# Nanobody mutations at the interface with ribonuclease P protein

The target was the ribonuclease P protein component from Candidatus Borkfalkia.

Target sequence: MYTRLKKNNEFQRLFTRGKKCFSPALIILYMPSDRMRLGVCVSKKHGKSVRRNRIKRLLREAFRRECPLFPRGYSVILIPKQAEEYSLSAFEKSLHSAMTREGLLK

Starting nanobody, numbered sequentially along the chain: QVQLVESGGGLVQAGGSLRLSCAASGRTSSIDFMGWFRQAQGKEREFVATIWVDYGMTYYTNSVKGRFTISRDDATNTVYLQMNSLKPEDTAIYYCAAIRFSKNFNIEDPNAVAYWGQGTQVTVSS

Modelled complex:
Amino acid sequence: MYTRLKKNNEFQRLFTRGKKCFSPALIILYMPSDRMRLGVCVSKKHGKSVRRNRIKRLLREAFRRECPLFPRGYSVILIPKQAEEYSLSAFEKSLHSAMTREGLLK
Amino acid sequence: QVQLVESGGGLVQAGGSLRLSCAASGRTSSIDFMGWFRQAQGKEREFVATIWVDYGMTYYTNSVKGRFTISRDDATNTVYLQMNSLKPEDTAIYYCAAIRFSKNFNIEDPNAVAYWGQGTQVTVSS
Repeated sequence: MYTRLKKNNEFQRLFTRGKKCFSPALIILYMPSDRMRLGVCVSKKHGKSVRRNRIKRLLREAFRRECPLFPRGYSVILIPKQAEEYSLSAFEKSLHSAMTREGLLK
Repeated sequence: QVQLVESGGGLVQAGGSLRLSCAASGRTSSIDFMGWFRQAQGKEREFVATIWVDYGMTYYTNSVKGRFTISRDDATNTVYLQMNSLKPEDTAIYYCAAIRFSKNFNIEDPNAVAYWGQGTQVTVSS
């Protein structure tokens, strides 16, 4: 269970104080928080509005599936890398791999 | 392999306005943020404003919020800083800066900047 990052200042804090992890499908920024928070960032280079909304849905679903595996609360930004195709399994695997490398799994 | 060229600096009275530009050329596809730092005489470079190139989100240091506006023209890879309500404290050399995601990434840290422009002087007289 997570809430959404909405305020620009929350994003700025992660861009100044957050840790960064690079994975095949995602760039992930994160920092400790009192509860799980998620921001997703999808731009025009990923496609038109319908495609961007689909990518956002996939990112949120991948995060929802991985959310229980975190050892504590984190604020997280997910930035998809540019790709020909986007899939839930690729995002989920990429997120899990990054969390494993960063020591963010139970 | 990124070159940044600033222009638009000058002398202006307090309360006035200036518009700075920074044109980027070279391998600009690797740039994630473009923005501005400034350095007053005898001080360290400090963050002013930046724009997240791919997403258009903008970030400002507190002392310029509401007075300065950063914007970008995607077609020309040019970033603008509209500086309104200028104060003598804004007097500095203004440097265009390009930042890439990296382990040291921090949009406000001059040590995280990948490429600098040569700077343009802004002087605000009282």

Every structure and binding outcome here was predicted from a model of the interface, and none was measured.

## CDR3 and CDR2 around target Q12, F15 and F22

F105A, in CDR3, ranked level with the starting design and was not kept. The phenyl ring had rested against target F15, K20 and L29, with a backbone hydrogen bond to K20, whereas alanine only grazed F15 and K20. Binder N106 also lost its hydrogen bond to the target T16 backbone. Meanwhile binder F101 left target I79 for F15 and K20, which may have compensated for the missing ring.

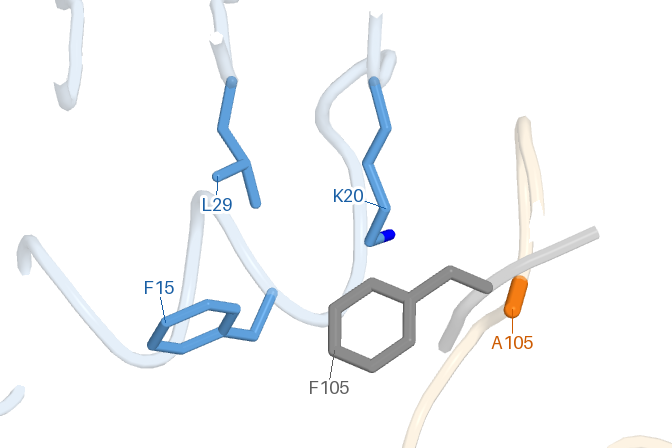
F105A beside target F15, K20 and L29, with the old side chain gray, the new one orange and target residues blue. Here and below, any dashes link polar atoms that lie close in one sampled model; the text goes by what most predictions agree on, which may be fewer bonds.

Y59L, in CDR2, underperformed the starting design in silico and was dropped. Tyrosine had stretched along a target helix, covering N8, F11, Q12 and F15, of which leucine reached only Q12. Binder N106 and I107 lost hydrogen bonds to that helix, although binder Y55 and F101 gained contacts. A broad aromatic side chain probably suited this surface better than a short, branched one.

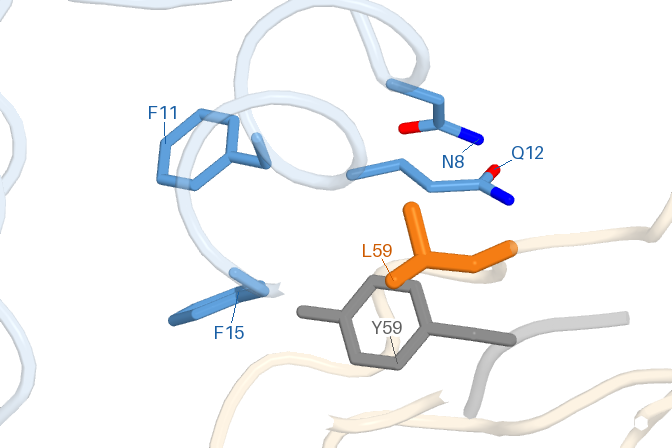
Y59L against target N8, F11, Q12 and F15.

The CDR3 mutation E108T scored above the starting design, and this variant became the working design. Glutamate had hydrogen-bonded to target Q12 and leaned on T16, while threonine merely brushed T16. The contacts did not explain the gain, though holding a flexible, charged side chain partly out of water may have cost more than its hydrogen bond returned.

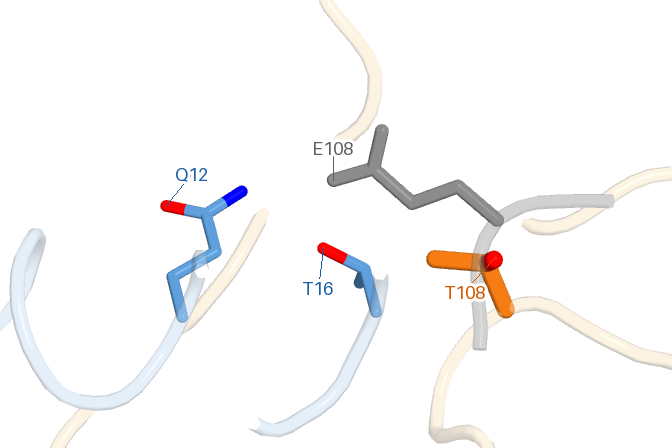
E108T near target Q12 and T16.

With F105L, the nanobody ranked far worse than the working design. Leucine kept the backbone hydrogen bond to target K20 but lost the ring's contacts with F15 and L29. Binder N106 and I107 lost their hydrogen bonds to the target helix, and binder Y59 came away from target N8. Since alanine had been tolerated, albeit before E108T, ring loss alone was an unlikely cause. Leucine's branched shape may have unsettled the loop.

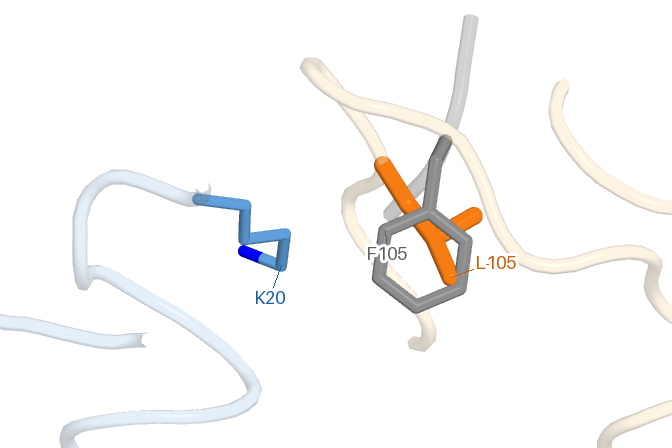
F105L beside target K20, with the old binder laid onto the new pose.

S102Y, also in CDR3, scored far below the working design. Serine and tyrosine each made only glancing contact with target F22, so the contacts left this large drop unexplained.

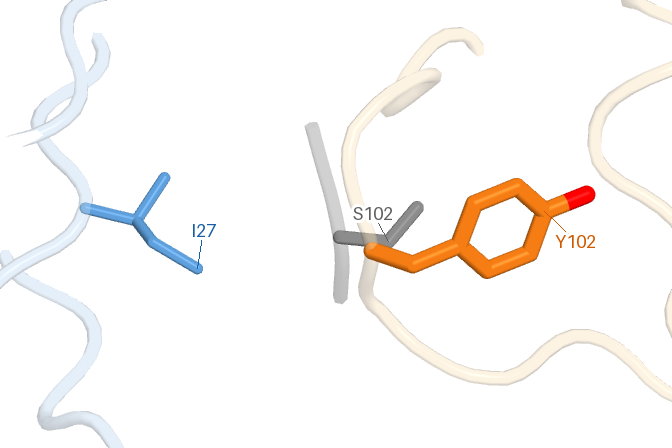
S102Y shown with target I27.

## CDR2 beside target K44 and N8

D54G ranked worse than the working design and was set aside. Aspartate had sat against target S43 and hydrogen-bonded to the backbone of K44, while glycine held no lasting contact. Losing that polar anchor was the likely cost, and glycine may also have made CDR2 more flexible.

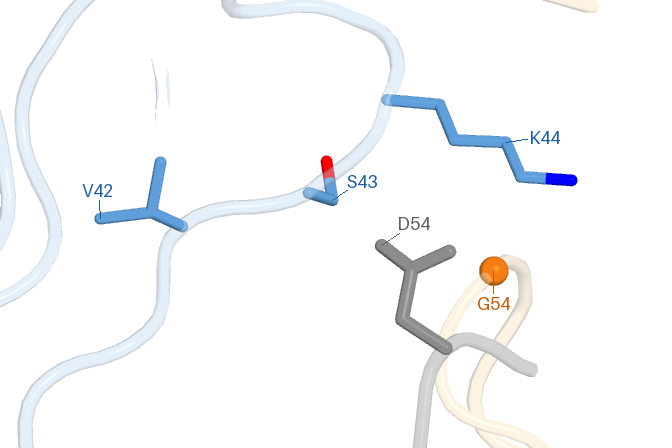
D54G alongside target V42, S43 and K44.

M57R outperformed the working design in silico and was carried forward with E108T. Methionine had touched target F11. Arginine preserved that contact, settled against target N8, and hydrogen-bonded to N8 and the K6 backbone. Binder T108 also met target T16 more firmly. Arginine plausibly suited this spot because its hydrocarbon stem could lie on a ring while its tip reached polar partners.

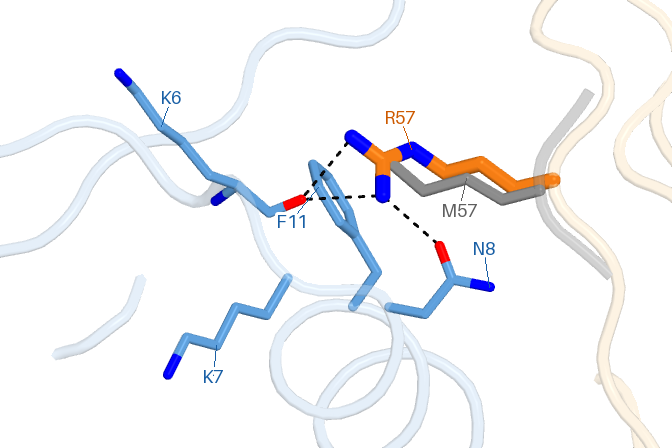
M57R among target K6, K7, N8 and F11.

## CDR3 and CDR1 facing the target's strands and K45

K103E, in CDR3, left the ranking essentially unchanged, so lysine stayed. Both side chains lay against F22 on a target strand. Tolerance of a charge reversal suggested that the contact depended on the carbon chain more than on its charged end.

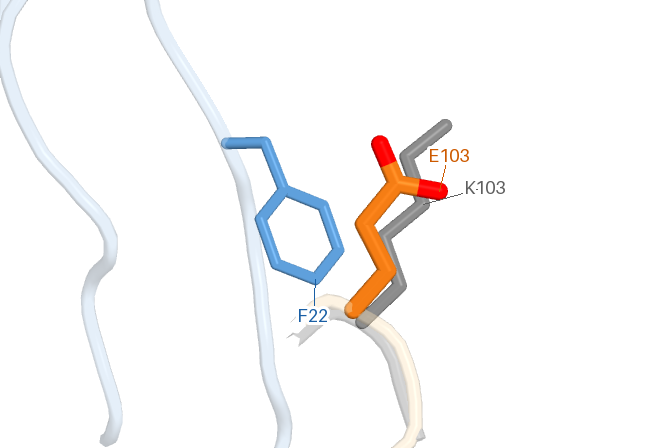
K103E next to target F22.

K103R scored on a par with the working design and was not adopted. Arginine retained the positive charge and the contact with target F22, but its larger head found no new partner.

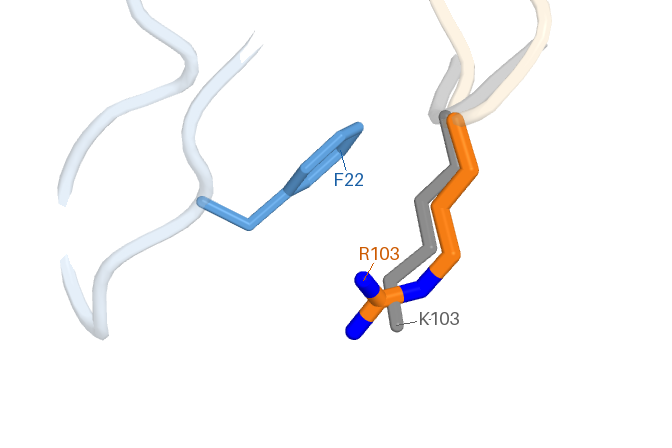
K103R next to target F22.

In CDR1, D32E made no appreciable difference to the ranking, and aspartate was retained. Either acid formed a salt bridge with target K45, whose flexible side chain could presumably accommodate the extra length. Binder F101 lost contact with target F15 without an evident penalty.

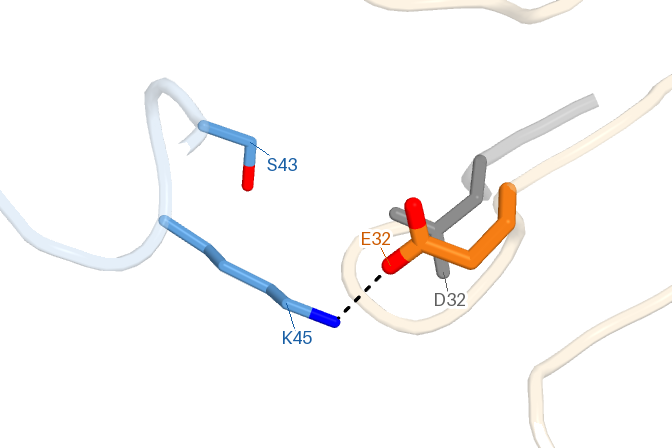
D32E with target S43 and K45.

The S30I variant ranked alongside the working design and was not pursued. Like serine, isoleucine at this CDR1 position only skimmed target K45, apparently finding no surface on which to bury its hydrophobic bulk.

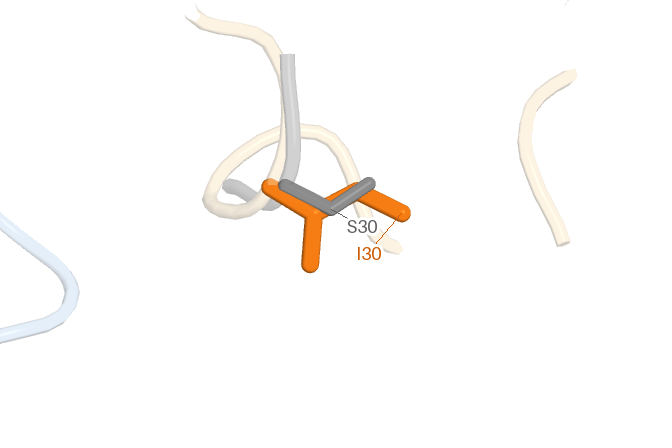
S30I, with no target residue close enough to be drawn.

F101R, in CDR3, underperformed the working design in silico by a wide margin. Phenylalanine had nestled against target F15, C41 and I79, a hydrophobic patch where helix and strands met. The arginine variant could not be placed reliably on the target, so its contacts were unknown. A charged group was probably a poor match for this patch.

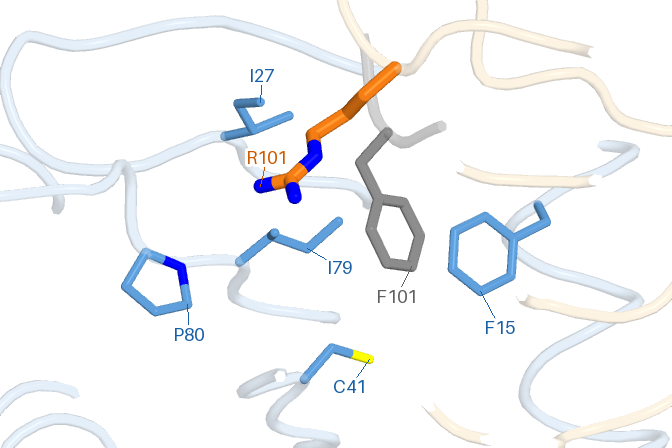
F101R with target F15, I27, C41, I79 and P80.

S29N, in CDR1, scored about the same as the working design and was left out. Both small polar residues were at the very edge of contact with target K45, consistent with a peripheral position.

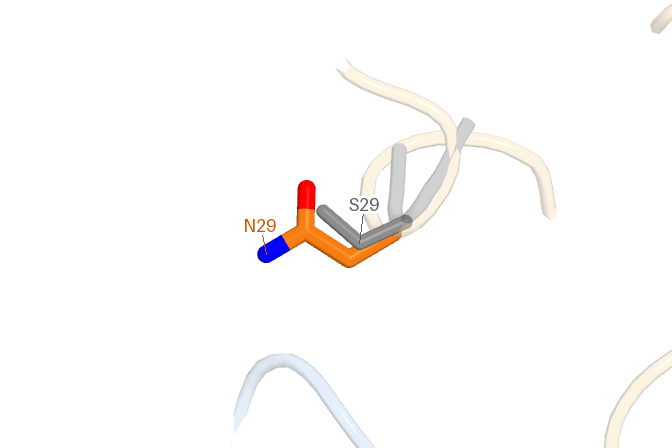
S29N, with no target residue near enough to show.

The ranking held steady with I99L, and isoleucine remained. Neither isomer engaged the target consistently from this CDR3 position. Binder F105 lost its contact with target L29, which therefore seemed dispensable in this variant.

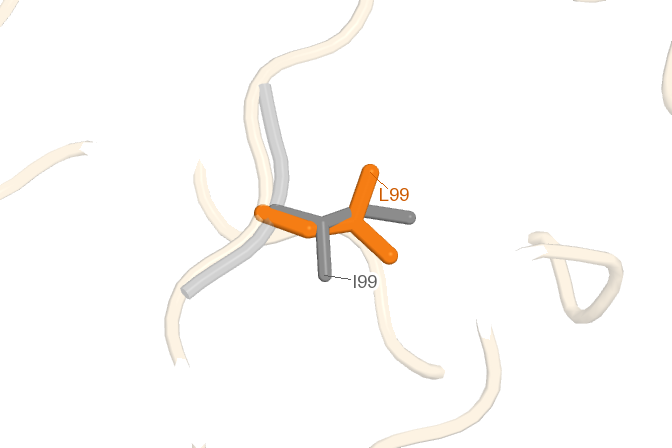
I99L, with no target residue within drawing range.

K103D ranked about even with the working design and was not taken forward. The shorter aspartate still reached target F22, and binder Y59 gained a hydrogen bond to target N8. With lysine, arginine, glutamate and aspartate all faring alike, binder position 103 showed no predicted preference for either charge.

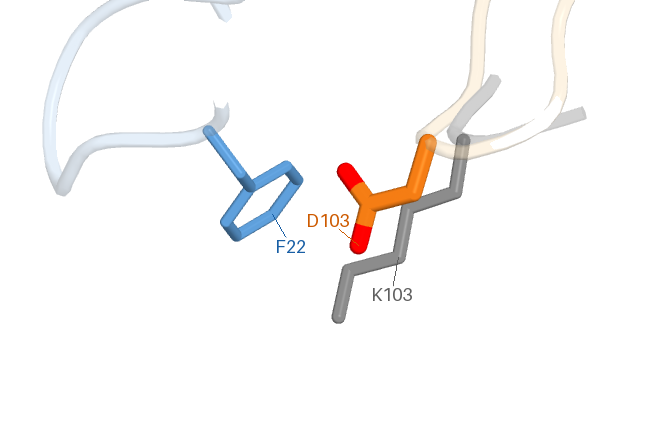
K103D next to target F22.

## CDR3 and CDR2 at target F15 and C41

F101S scored far below the working design. It removed the ring that had covered target F15, C41 and I79, and the model gave no trustworthy arrangement of the complex. Because small, neutral serine shared this outcome with large, charged arginine, lost hydrophobic packing was a likelier common cause than charge or crowding.

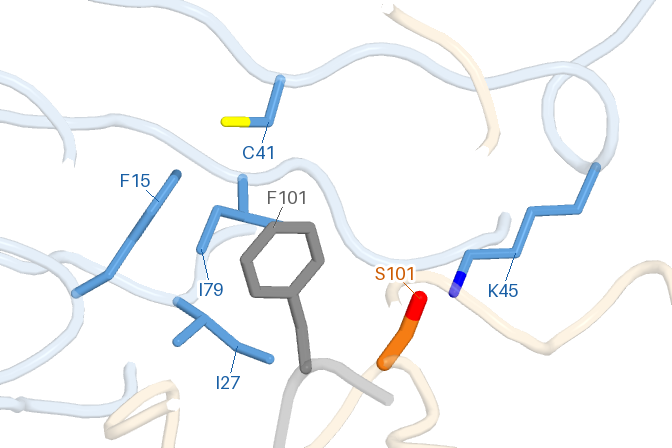
F101S laid onto the earlier design's pose, with target F15, I27, C41, K45 and I79.

W52M, in CDR2, ranked better than the working design and joined M57R and E108T. Tryptophan had contacted target F11, F15 and C41, and methionine kept F15 and C41. Binder D54 gained contact with target K44, and binder Y59 a hydrogen bond to target N8, while binder R57 lost its bond to the target K6 backbone and its packing against N8. A slimmer, flexible hydrophobic side chain may have let CDR2 settle more comfortably. The Y59 bond alone was an unlikely explanation, having also appeared with K103D.

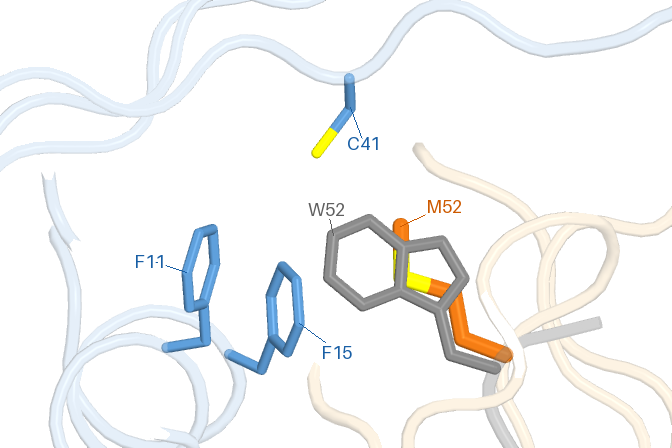
W52M against target F11, F15 and C41.

F101N ranked far worse than the updated working design, so phenylalanine stayed. The ring had rested on target F15 and I79, whereas the asparagine variant's placement was too uncertain to interpret. As with arginine and serine, a polar side chain seemed unable to replace that nonpolar contact.

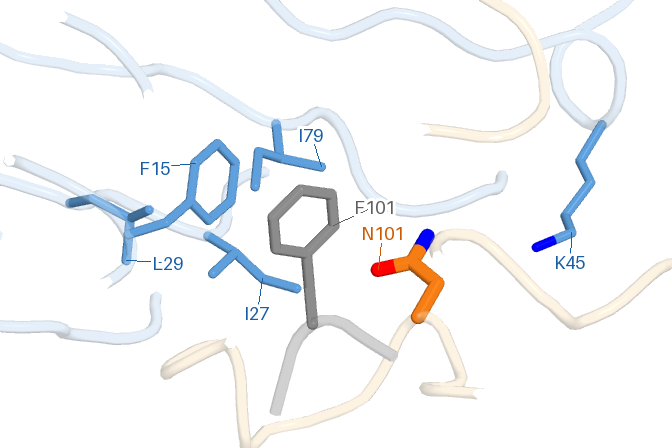
F101N with target F15, I27, L29, K45 and I79.

## The whole interface

The best design carried W52M, M57R and E108T. It far outperformed the starting nanobody in silico, and its interface was predicted with confidence.

Final sequence: QVQLVESGGGLVQAGGSLRLSCAASGRTSSIDFMGWFRQAQGKEREFVATIMVDYGRTYYTNSVKGRFTISRDDATNTVYLQMNSLKPEDTAIYYCAAIRFSKNFNITDPNAVAYWGQGTQVTVSS

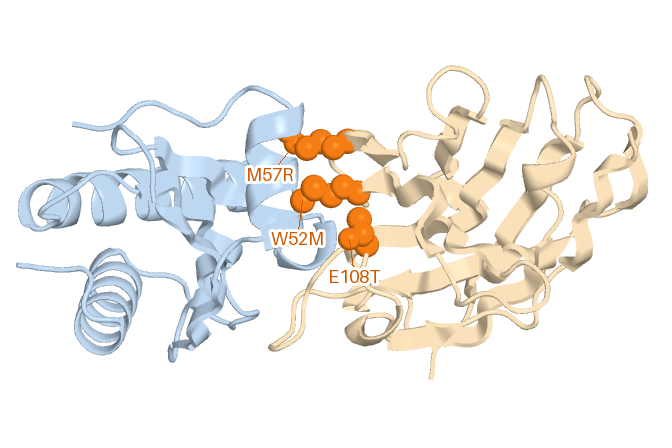
The final complex, with the target pale blue, the binder pale orange and the side chains from W52M, M57R and E108T as orange spheres.

The predictions favored a hydrophobic cluster around target F15, supplied by binder F33, M52, Y59, F101, F105 and I107. Among the residues tried, they preferred phenylalanine at 101, broad tyrosine at 59 and flexible methionine at 52. Position 105 accepted phenylalanine or alanine.

Around that cluster, the modeled interface was more polar. Binder D54, Y55, N106 and I107 hydrogen-bonded to the target backbone, while binder D32 and framework D74 formed salt bridges with target K45 and K44, respectively. Of these positions, only 32 and 54 were varied: either acid served at 32, and aspartate was preferred to glycine at 54. The predictions also favored threonine at binder 108 and arginine at 57, although the arginine finally retained only its contact with target F11.

The substitutions tried at binder 29, 30, 99 and 103 made little difference. For predicted binding, the changes to avoid were polar or charged residues at 101, leucine at 105 and tyrosine at 102, followed by the less damaging leucine at 59 and glycine at 54.